Fitting a nanobody to the strands of a thioredoxin family protein

A surface that mixes greasy side chains, charged groups and exposed backbone asks several things of a binder at once. It must cover the hydrocarbon while giving polar groups either a partner or access to water. This site, on a thioredoxin family protein from Gammaproteobacteria, presents that mixture across its strands and neighboring helices and loops.

The target sequence is: MKKIRIYVRRGCHLCERLLEELMPLVRDQMLLDVVDIESRSEWKEKFKTQIPVVEYEGKFVCRYKLDVSAIRRILANLGES

The starting nanobody is: EVQLVESGGGLVQPGGSLTLSCAASGFTFSFYEMAWYRQAPGKKRELVAGIYLDIPLYYMDSVKGRFTISRDNAKNSVYLQMNSLRAEDTAVYYCAAQERPRPLDEEAYDYWGQGTLVTVSS

A model of the two together, with the target as the first chain:
Amino acid sequence: MKKIRIYVRRGCHLCERLLEELMPLVRDQMLLDVVDIESRSEWKEKFKTQIPVVEYEGKFVCRYKLDVSAIRRILANLGES
Amino acid sequence: EVQLVESGGGLVQPGGSLTLSCAASGFTFSFYEMAWYRQAPGKKRELVAGIYLDIPLYYMDSVKGRFTISRDNAKNSVYLQMNSLRAEDTAVYYCAAQERPRPLDEEAYDYWGQGTLVTVSS
Repeated sequence: MKKIRIYVRRGCHLCERLLEELMPLVRDQMLLDVVDIESRSEWKEKFKTQIPVVEYEGKFVCRYKLDVSAIRRILANLGES
Repeated sequence: EVQLVESGGGLVQPGGSLTLSCAASGFTFSFYEMAWYRQAPGKKRELVAGIYLDIPLYYMDSVKGRFTISRDNAKNSVYLQMNSLRAEDTAVYYCAAQERPRPLDEEAYDYWGQGTLVTVSS
């Protein structure tokens, strides 16, 4: 099953909101790969306070607010990669 | 001092149900990612389900639709509801915790319980 990556930080209300919106969209088709940017200095420096960030297969998808259309396009193409 | 204590394992017939519980102490439970792992004889330990905040992050394919992970922050507990049990679900089930979520394919959990045995046989 394919994974979708979400970069978060503890105490981030936007991160919690995005996760709540993303989970029902992908829960039967993708795994949620949630990572806290505080677990690596590279992520901490790259993202700083500019979170949440959604990534798929190493590519940027959306930041701060969920891009539902982008997620639906990813879901439509899951059988082709 | 962090402790994770599993309970609820036992012998059950195929098609039956069990609820596993994991009682946590020694840390701020609500901030941790919690998971259930299992290990069958002769096999590597495998991730069954994971939960962060109140959001289930992961179910392994073979248990999807049959198992449900949940947590109760007031009781510092995480649960695994196992329905429609099969012989292949026979394993020792472990509760695990980590302070900060890390990539799913990294086994980076900081704390582990002692395990509780689930046996599914007629």

The structures here are modeled, so read every effect on binding as a prediction rather than a measurement. Numbering runs sequentially along each chain, not by an antibody scheme. Each mutant is made from, and compared with, the best design so far, called the incumbent.

E99Y changes a CDR3 glutamate that lies against target R10, forming a salt bridge and a backbone hydrogen bond with it. The mutant ranks worse. It cannot be placed reliably on the target, but losing the negative charge beside an arginine is a plausible cause.

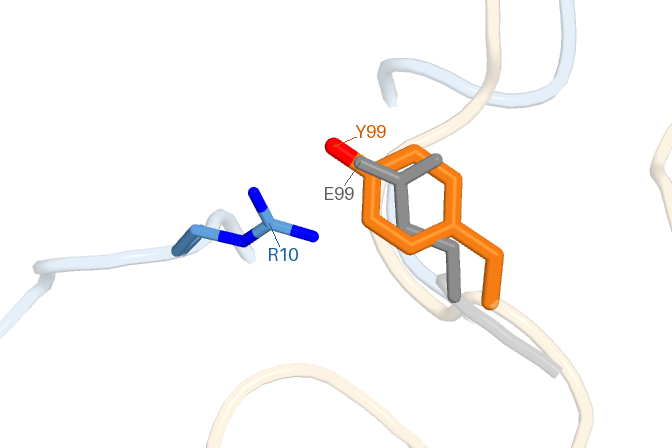
E99Y is laid onto the earlier design's pose, with the old side chain in gray, the new one in orange and target R10 in blue. These views use one predicted model apiece and draw its polar contacts as dashes; the text goes by what most predictions agree on, which may be fewer bonds.

P103G removes a CDR3 proline ring that rests on target R5, V35 and W43. Predicted affinity rises, and this mutant becomes the incumbent. Glycine only grazes target D33, V34 and V35, while binder R102 gains contact with target W43 and binder E99 and L104 lose some contacts. A smaller, more flexible residue may let the loop settle more comfortably.

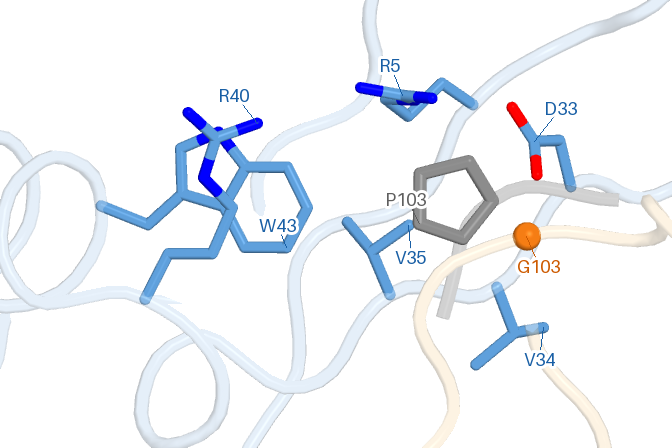
P103G is shown with target R5, D33, V34, V35, R40 and W43.

G103I puts a branched side chain on that glycine, which sits lightly against target D33, V34 and V35. The change is predicted to be very harmful. No dependable pose emerges, though the loop may lack room for isoleucine or need glycine's backbone freedom.

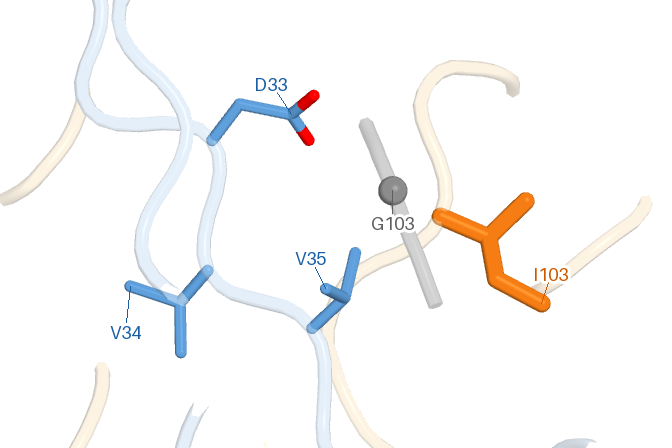
G103I is overlaid on the earlier pose beside target D33, V34 and V35.

E99R reverses the charge of the binder glutamate paired with target R10. Predicted affinity falls sharply. The binding geometry is uncertain, but repulsion between arginines would fit, since removing the charge with tyrosine carries a smaller penalty.

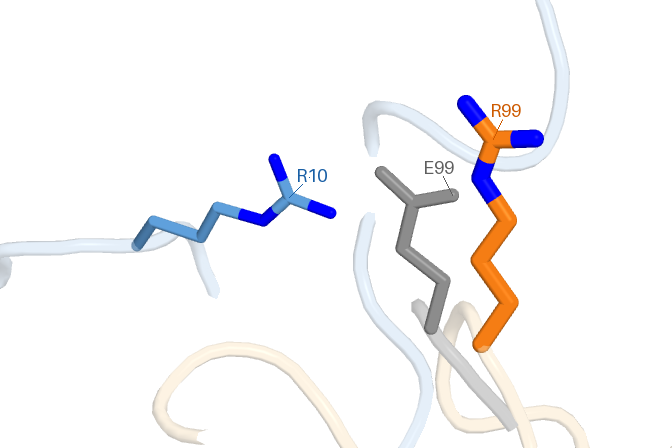
E99R is shown next to target R10.

P101Y replaces a CDR3 proline that touches target V34 and shares a backbone hydrogen bond with target D36. This mutant ranks far worse. It has no trustworthy pose, so one can only infer that tyrosine is too bulky or that proline shapes the backbone for that bond.

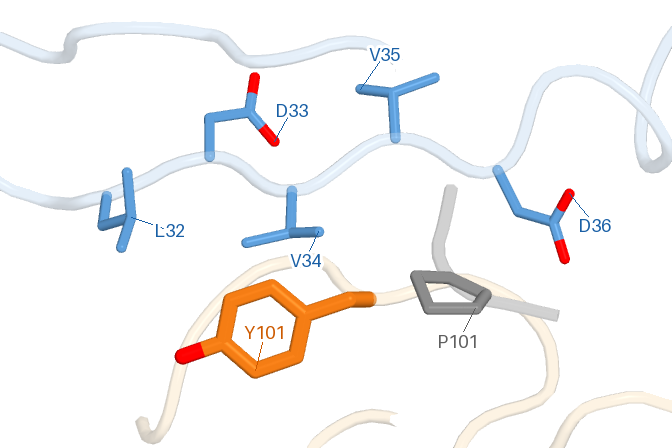
P101Y appears along target residues L32 through D36.

Y58N exchanges a CDR2 tyrosine, which leans on target L31, for a small amide. The change is predicted to stabilize the complex greatly and joins P103G in the incumbent. Asparagine touches target L31 and L32 and hydrogen bonds to the L32 backbone, while binder L57 gives up its own bond there and its contact with target V34. Binder K64 gains a hydrogen bond to the backbone of target R27, and binder L104 gains contact with target K3 and D33. A short polar side chain probably suits this exposed strand backbone better than a large ring.

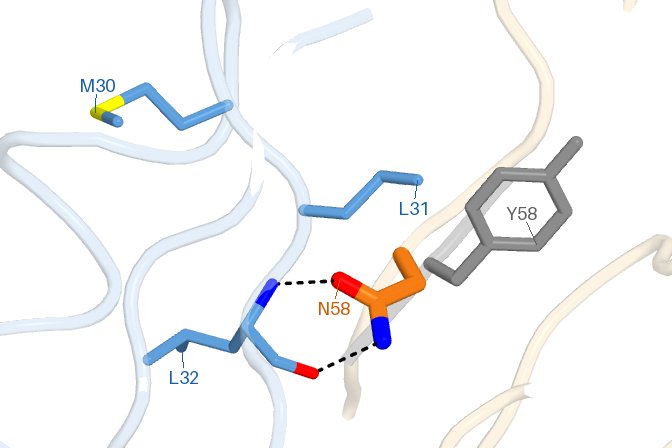
Y58N is shown with target M30, L31 and L32.

N58I/L104Q changes both the asparagine bonded to target L32 and a CDR3 leucine lying across target K3, L31, L32 and D33. Together they are predicted to destabilize the complex severely. Isoleucine still touches target L31 but cannot make the hydrogen bond, glutamine only brushes target L31 and L32, and binder K64 loses its bond to target R27. Either change could be responsible.

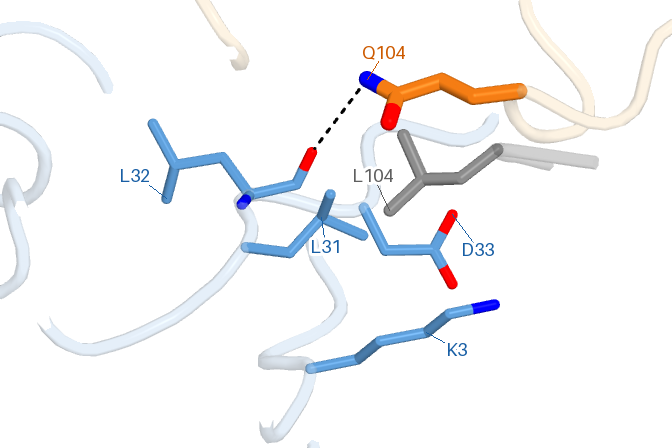
L104Q is shown with target K3, L31, L32 and D33.

L104W enlarges the same leucine on its patch of target K3, L31, L32 and D33. Predicted affinity falls steeply. Tryptophan keeps these neighbors except L32, and binder I55 loses touch with target M23. The large ring may shift how the nanobody sits.

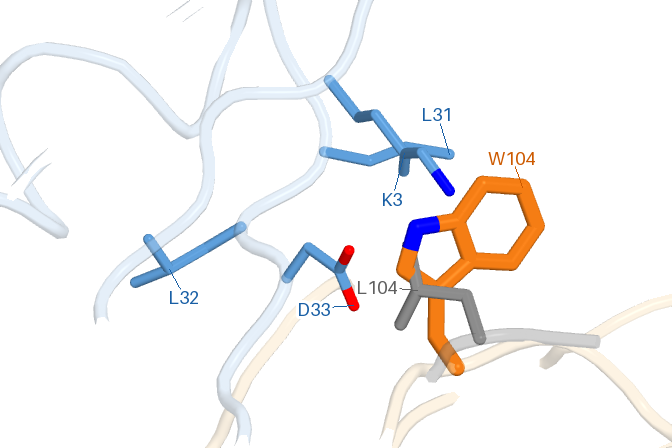
L104W appears beside target K3, L31, L32 and D33.

F31L replaces a CDR1 phenylalanine that rests against target R10. The result ranks worse. Leucine still reaches R10, and binder D105 gains a salt bridge with target K3, so the contacts alone do not explain it. An aromatic face may be a better partner for arginine's flat, charged end.

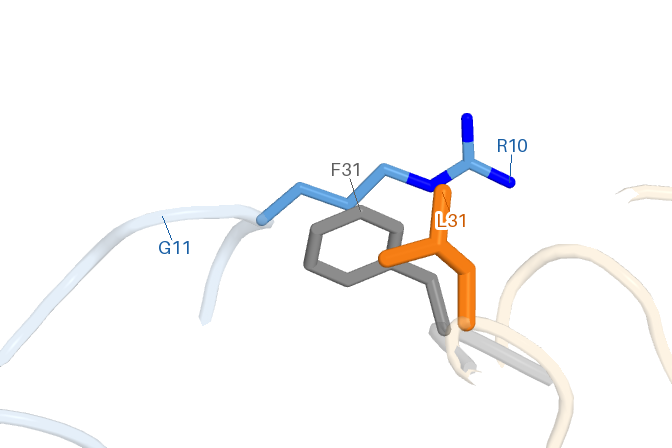
F31L is shown with target R10 and G11.

G103K adds a long, positive side chain where the binder's glycine skims target D33, V34 and V35. It is predicted to be strongly harmful, and the mutant has no reliable placement. With proline, isoleucine and lysine all behind glycine, space or backbone shape seems to matter more here than charge.

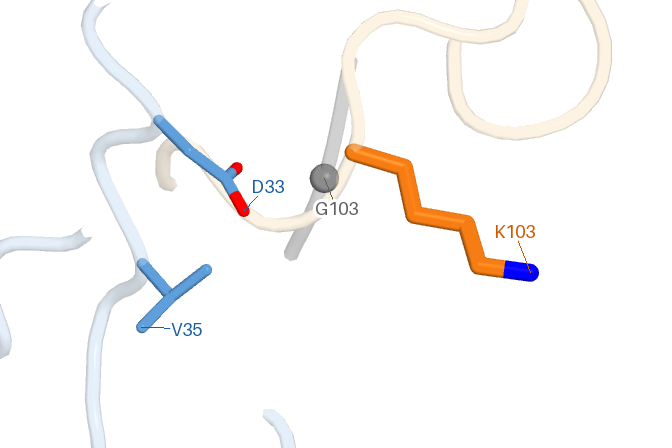
G103K is superimposed on the earlier pose near target D33 and V35.

L104G strips away the binder side chain covering target K3, L31, L32 and D33. This mutant ranks far worse. Glycine makes a backbone hydrogen bond to target D33, binder G103 bonds to the backbone of target V34, and binder D105 pairs with target K3. These polar gains apparently cannot replace the leucine's fit.

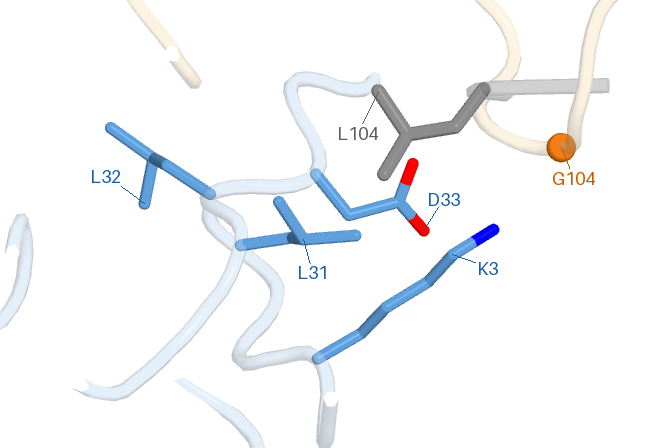
L104G is drawn with target K3, L31, L32 and D33.

R102M removes the charge from a CDR3 residue lying on target W43. Predicted affinity falls. Methionine keeps that contact, while binder R100 loses its salt bridge with target E38 and trades packing on target S39 for a backbone hydrogen bond. The cost may come from that rearrangement or from losing the attraction between a cation and the tryptophan ring.

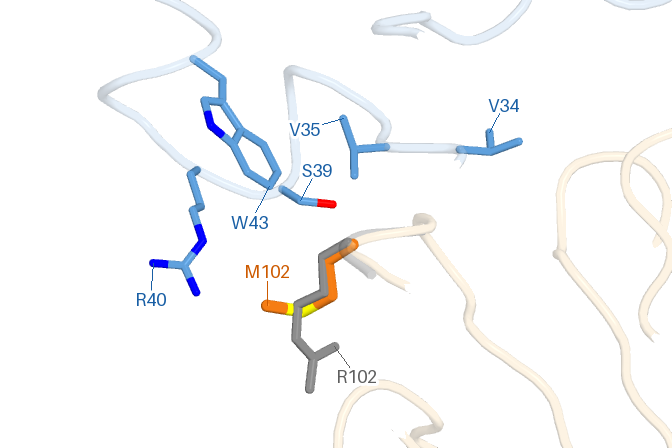
R102M is shown with target V34, V35, S39, R40 and W43.

R100H shortens a CDR3 arginine that forms salt bridges with target D36 and E38 and touches target S39 and the like-charged R10. The change is predicted to destabilize the complex greatly. Histidine hydrogen bonds to D36 and stays against E38 and S39, but the salt bridges go. Binder E99 also loses its hydrogen bond to target R10, and binder P101 its contact with target V34, suggesting a disturbance along the loop.

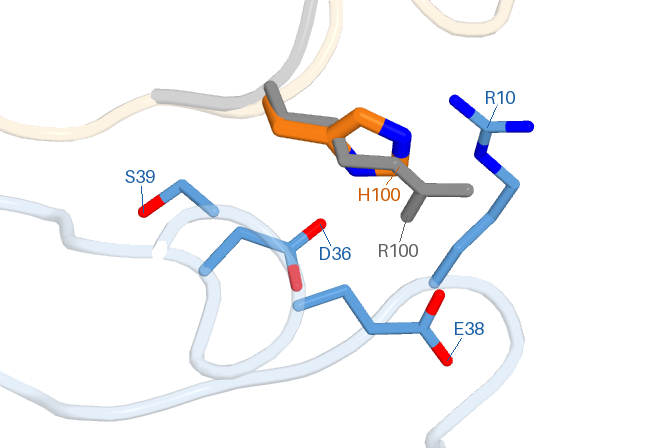
R100H appears among target R10, D36, E38 and S39.

E33L/D54S removes two binder acids: E33 in CDR1, which just reaches target V34, and D54 in CDR2, which has no lasting target contact. The pair ranks better, and both changes enter the incumbent. Leucine likewise only grazes V34, and serine finds no steady partner. Binder R100 loses its salt bridge with target E38 and swaps packing on target S39 for a backbone hydrogen bond. These contacts do not explain the gain, and neither change can be credited alone, though less negative charge near the target's acids might help.

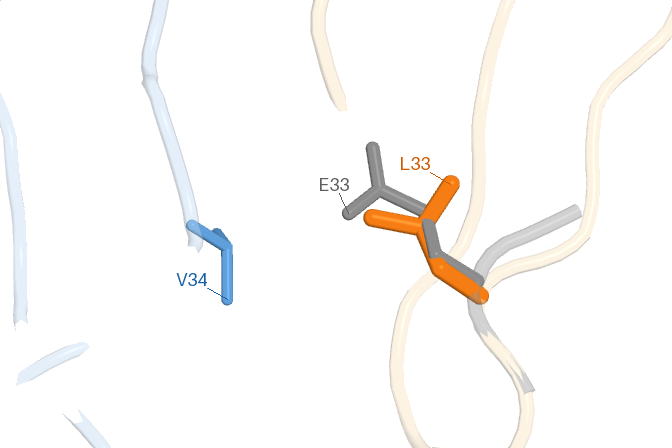
E33L is shown beside target V34.

N58Y restores tyrosine where the binder's asparagine touches target L31 and bonds to the L32 backbone. The reversal is predicted to be harmful. Tyrosine contacts target M1 and L31, and binder L57 regains its earlier contacts. Binder K64 exchanges its bond to target R27 and salt bridge with target D28 for a bond to the D28 backbone. This again suggests that the arrangement around asparagine suits the site better.

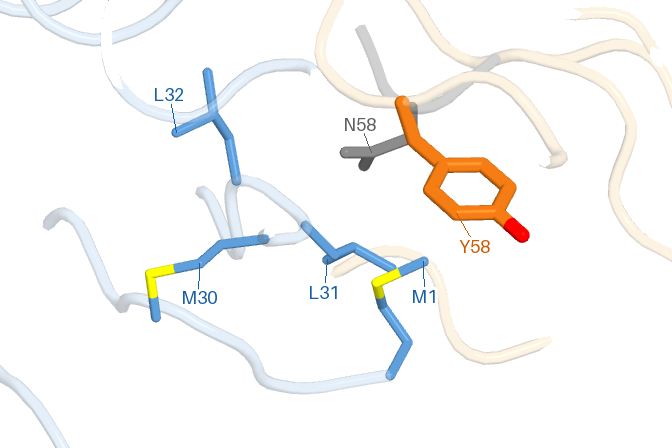
N58Y is shown with target M1, M30, L31 and L32.

R100H is now made in the incumbent carrying E33L/D54S, where the arginine touches target R10 and E38, forms a salt bridge with D36 and has a backbone hydrogen bond to S39. The change is predicted to be harmless but offers no clear gain, so arginine stays. Histidine touches the same residues and hydrogen bonds to D36, while binder P101 again leaves target V34. Perhaps it costs less here because the E38 salt bridge is already absent and binder E99 keeps its hydrogen bond.

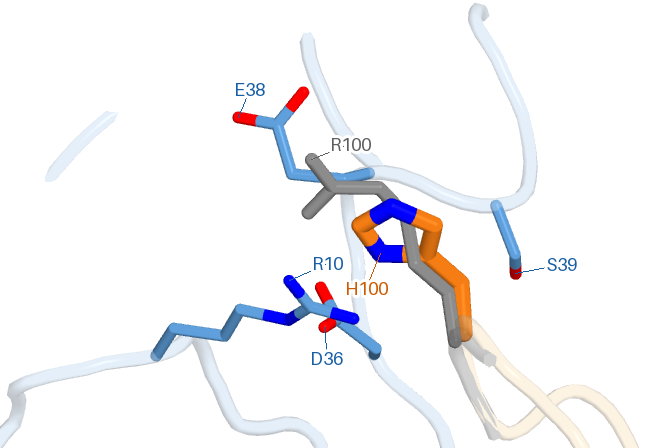
R100H is drawn with target R10, D36, E38 and S39.

G103I/L104R changes the binder glycine beside target D33, V34 and V35 along with the leucine on target K3, L31 and D33. Predicted affinity falls a long way, and no credible pose results. G103I is already predicted to be very harmful alone, so the arginine's share is unknown.

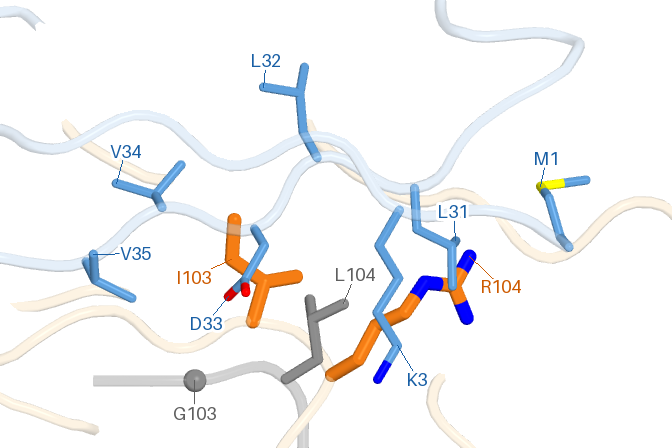
G103I/L104R is laid onto the earlier pose near target M1, K3 and L31 through V35.

The best design overall carries E33L/D54S/Y58N/P103G. It ranks far better than the start, and its interface is modeled with confidence.

Its sequence is: EVQLVESGGGLVQPGGSLTLSCAASGFTFSFYLMAWYRQAPGKKRELVAGIYLSIPLNYMDSVKGRFTISRDNAKNSVYLQMNSLRAEDTAVYYCAAQERPRGLDEEAYDYWGQGTLVTVSS

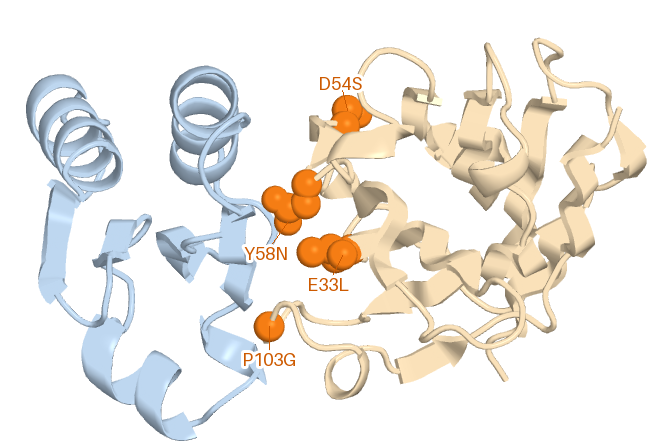
The final complex shows the target in pale blue and the binder in pale orange, with side chains that differ from the start as orange spheres.

The predictions favor a binder that follows the target strand from L31 to D36 closely. On the binder, that means asparagine at 58 to hydrogen bond with the strand's backbone, proline at 101, glycine at 103, and a medium-sized hydrophobic residue, leucine, at 104. Binder Y52, L53 and I55 cover the neighboring helix at target E16, L19, E20 and M23, although no mutant tests them.

Around that core, the models prefer binder F31 and E99 beside target R10, and binder R102 on target W43. Arginine is the safer choice at binder 100, facing target D36, since histidine matches it in only one background. Leucine at 33 and serine at 54 are favored as a pair. The changes to avoid in the binder are added bulk at 101 or 103, a large ring at 58, loss or reversal of the charge at 99, and a much larger or smaller residue at 104.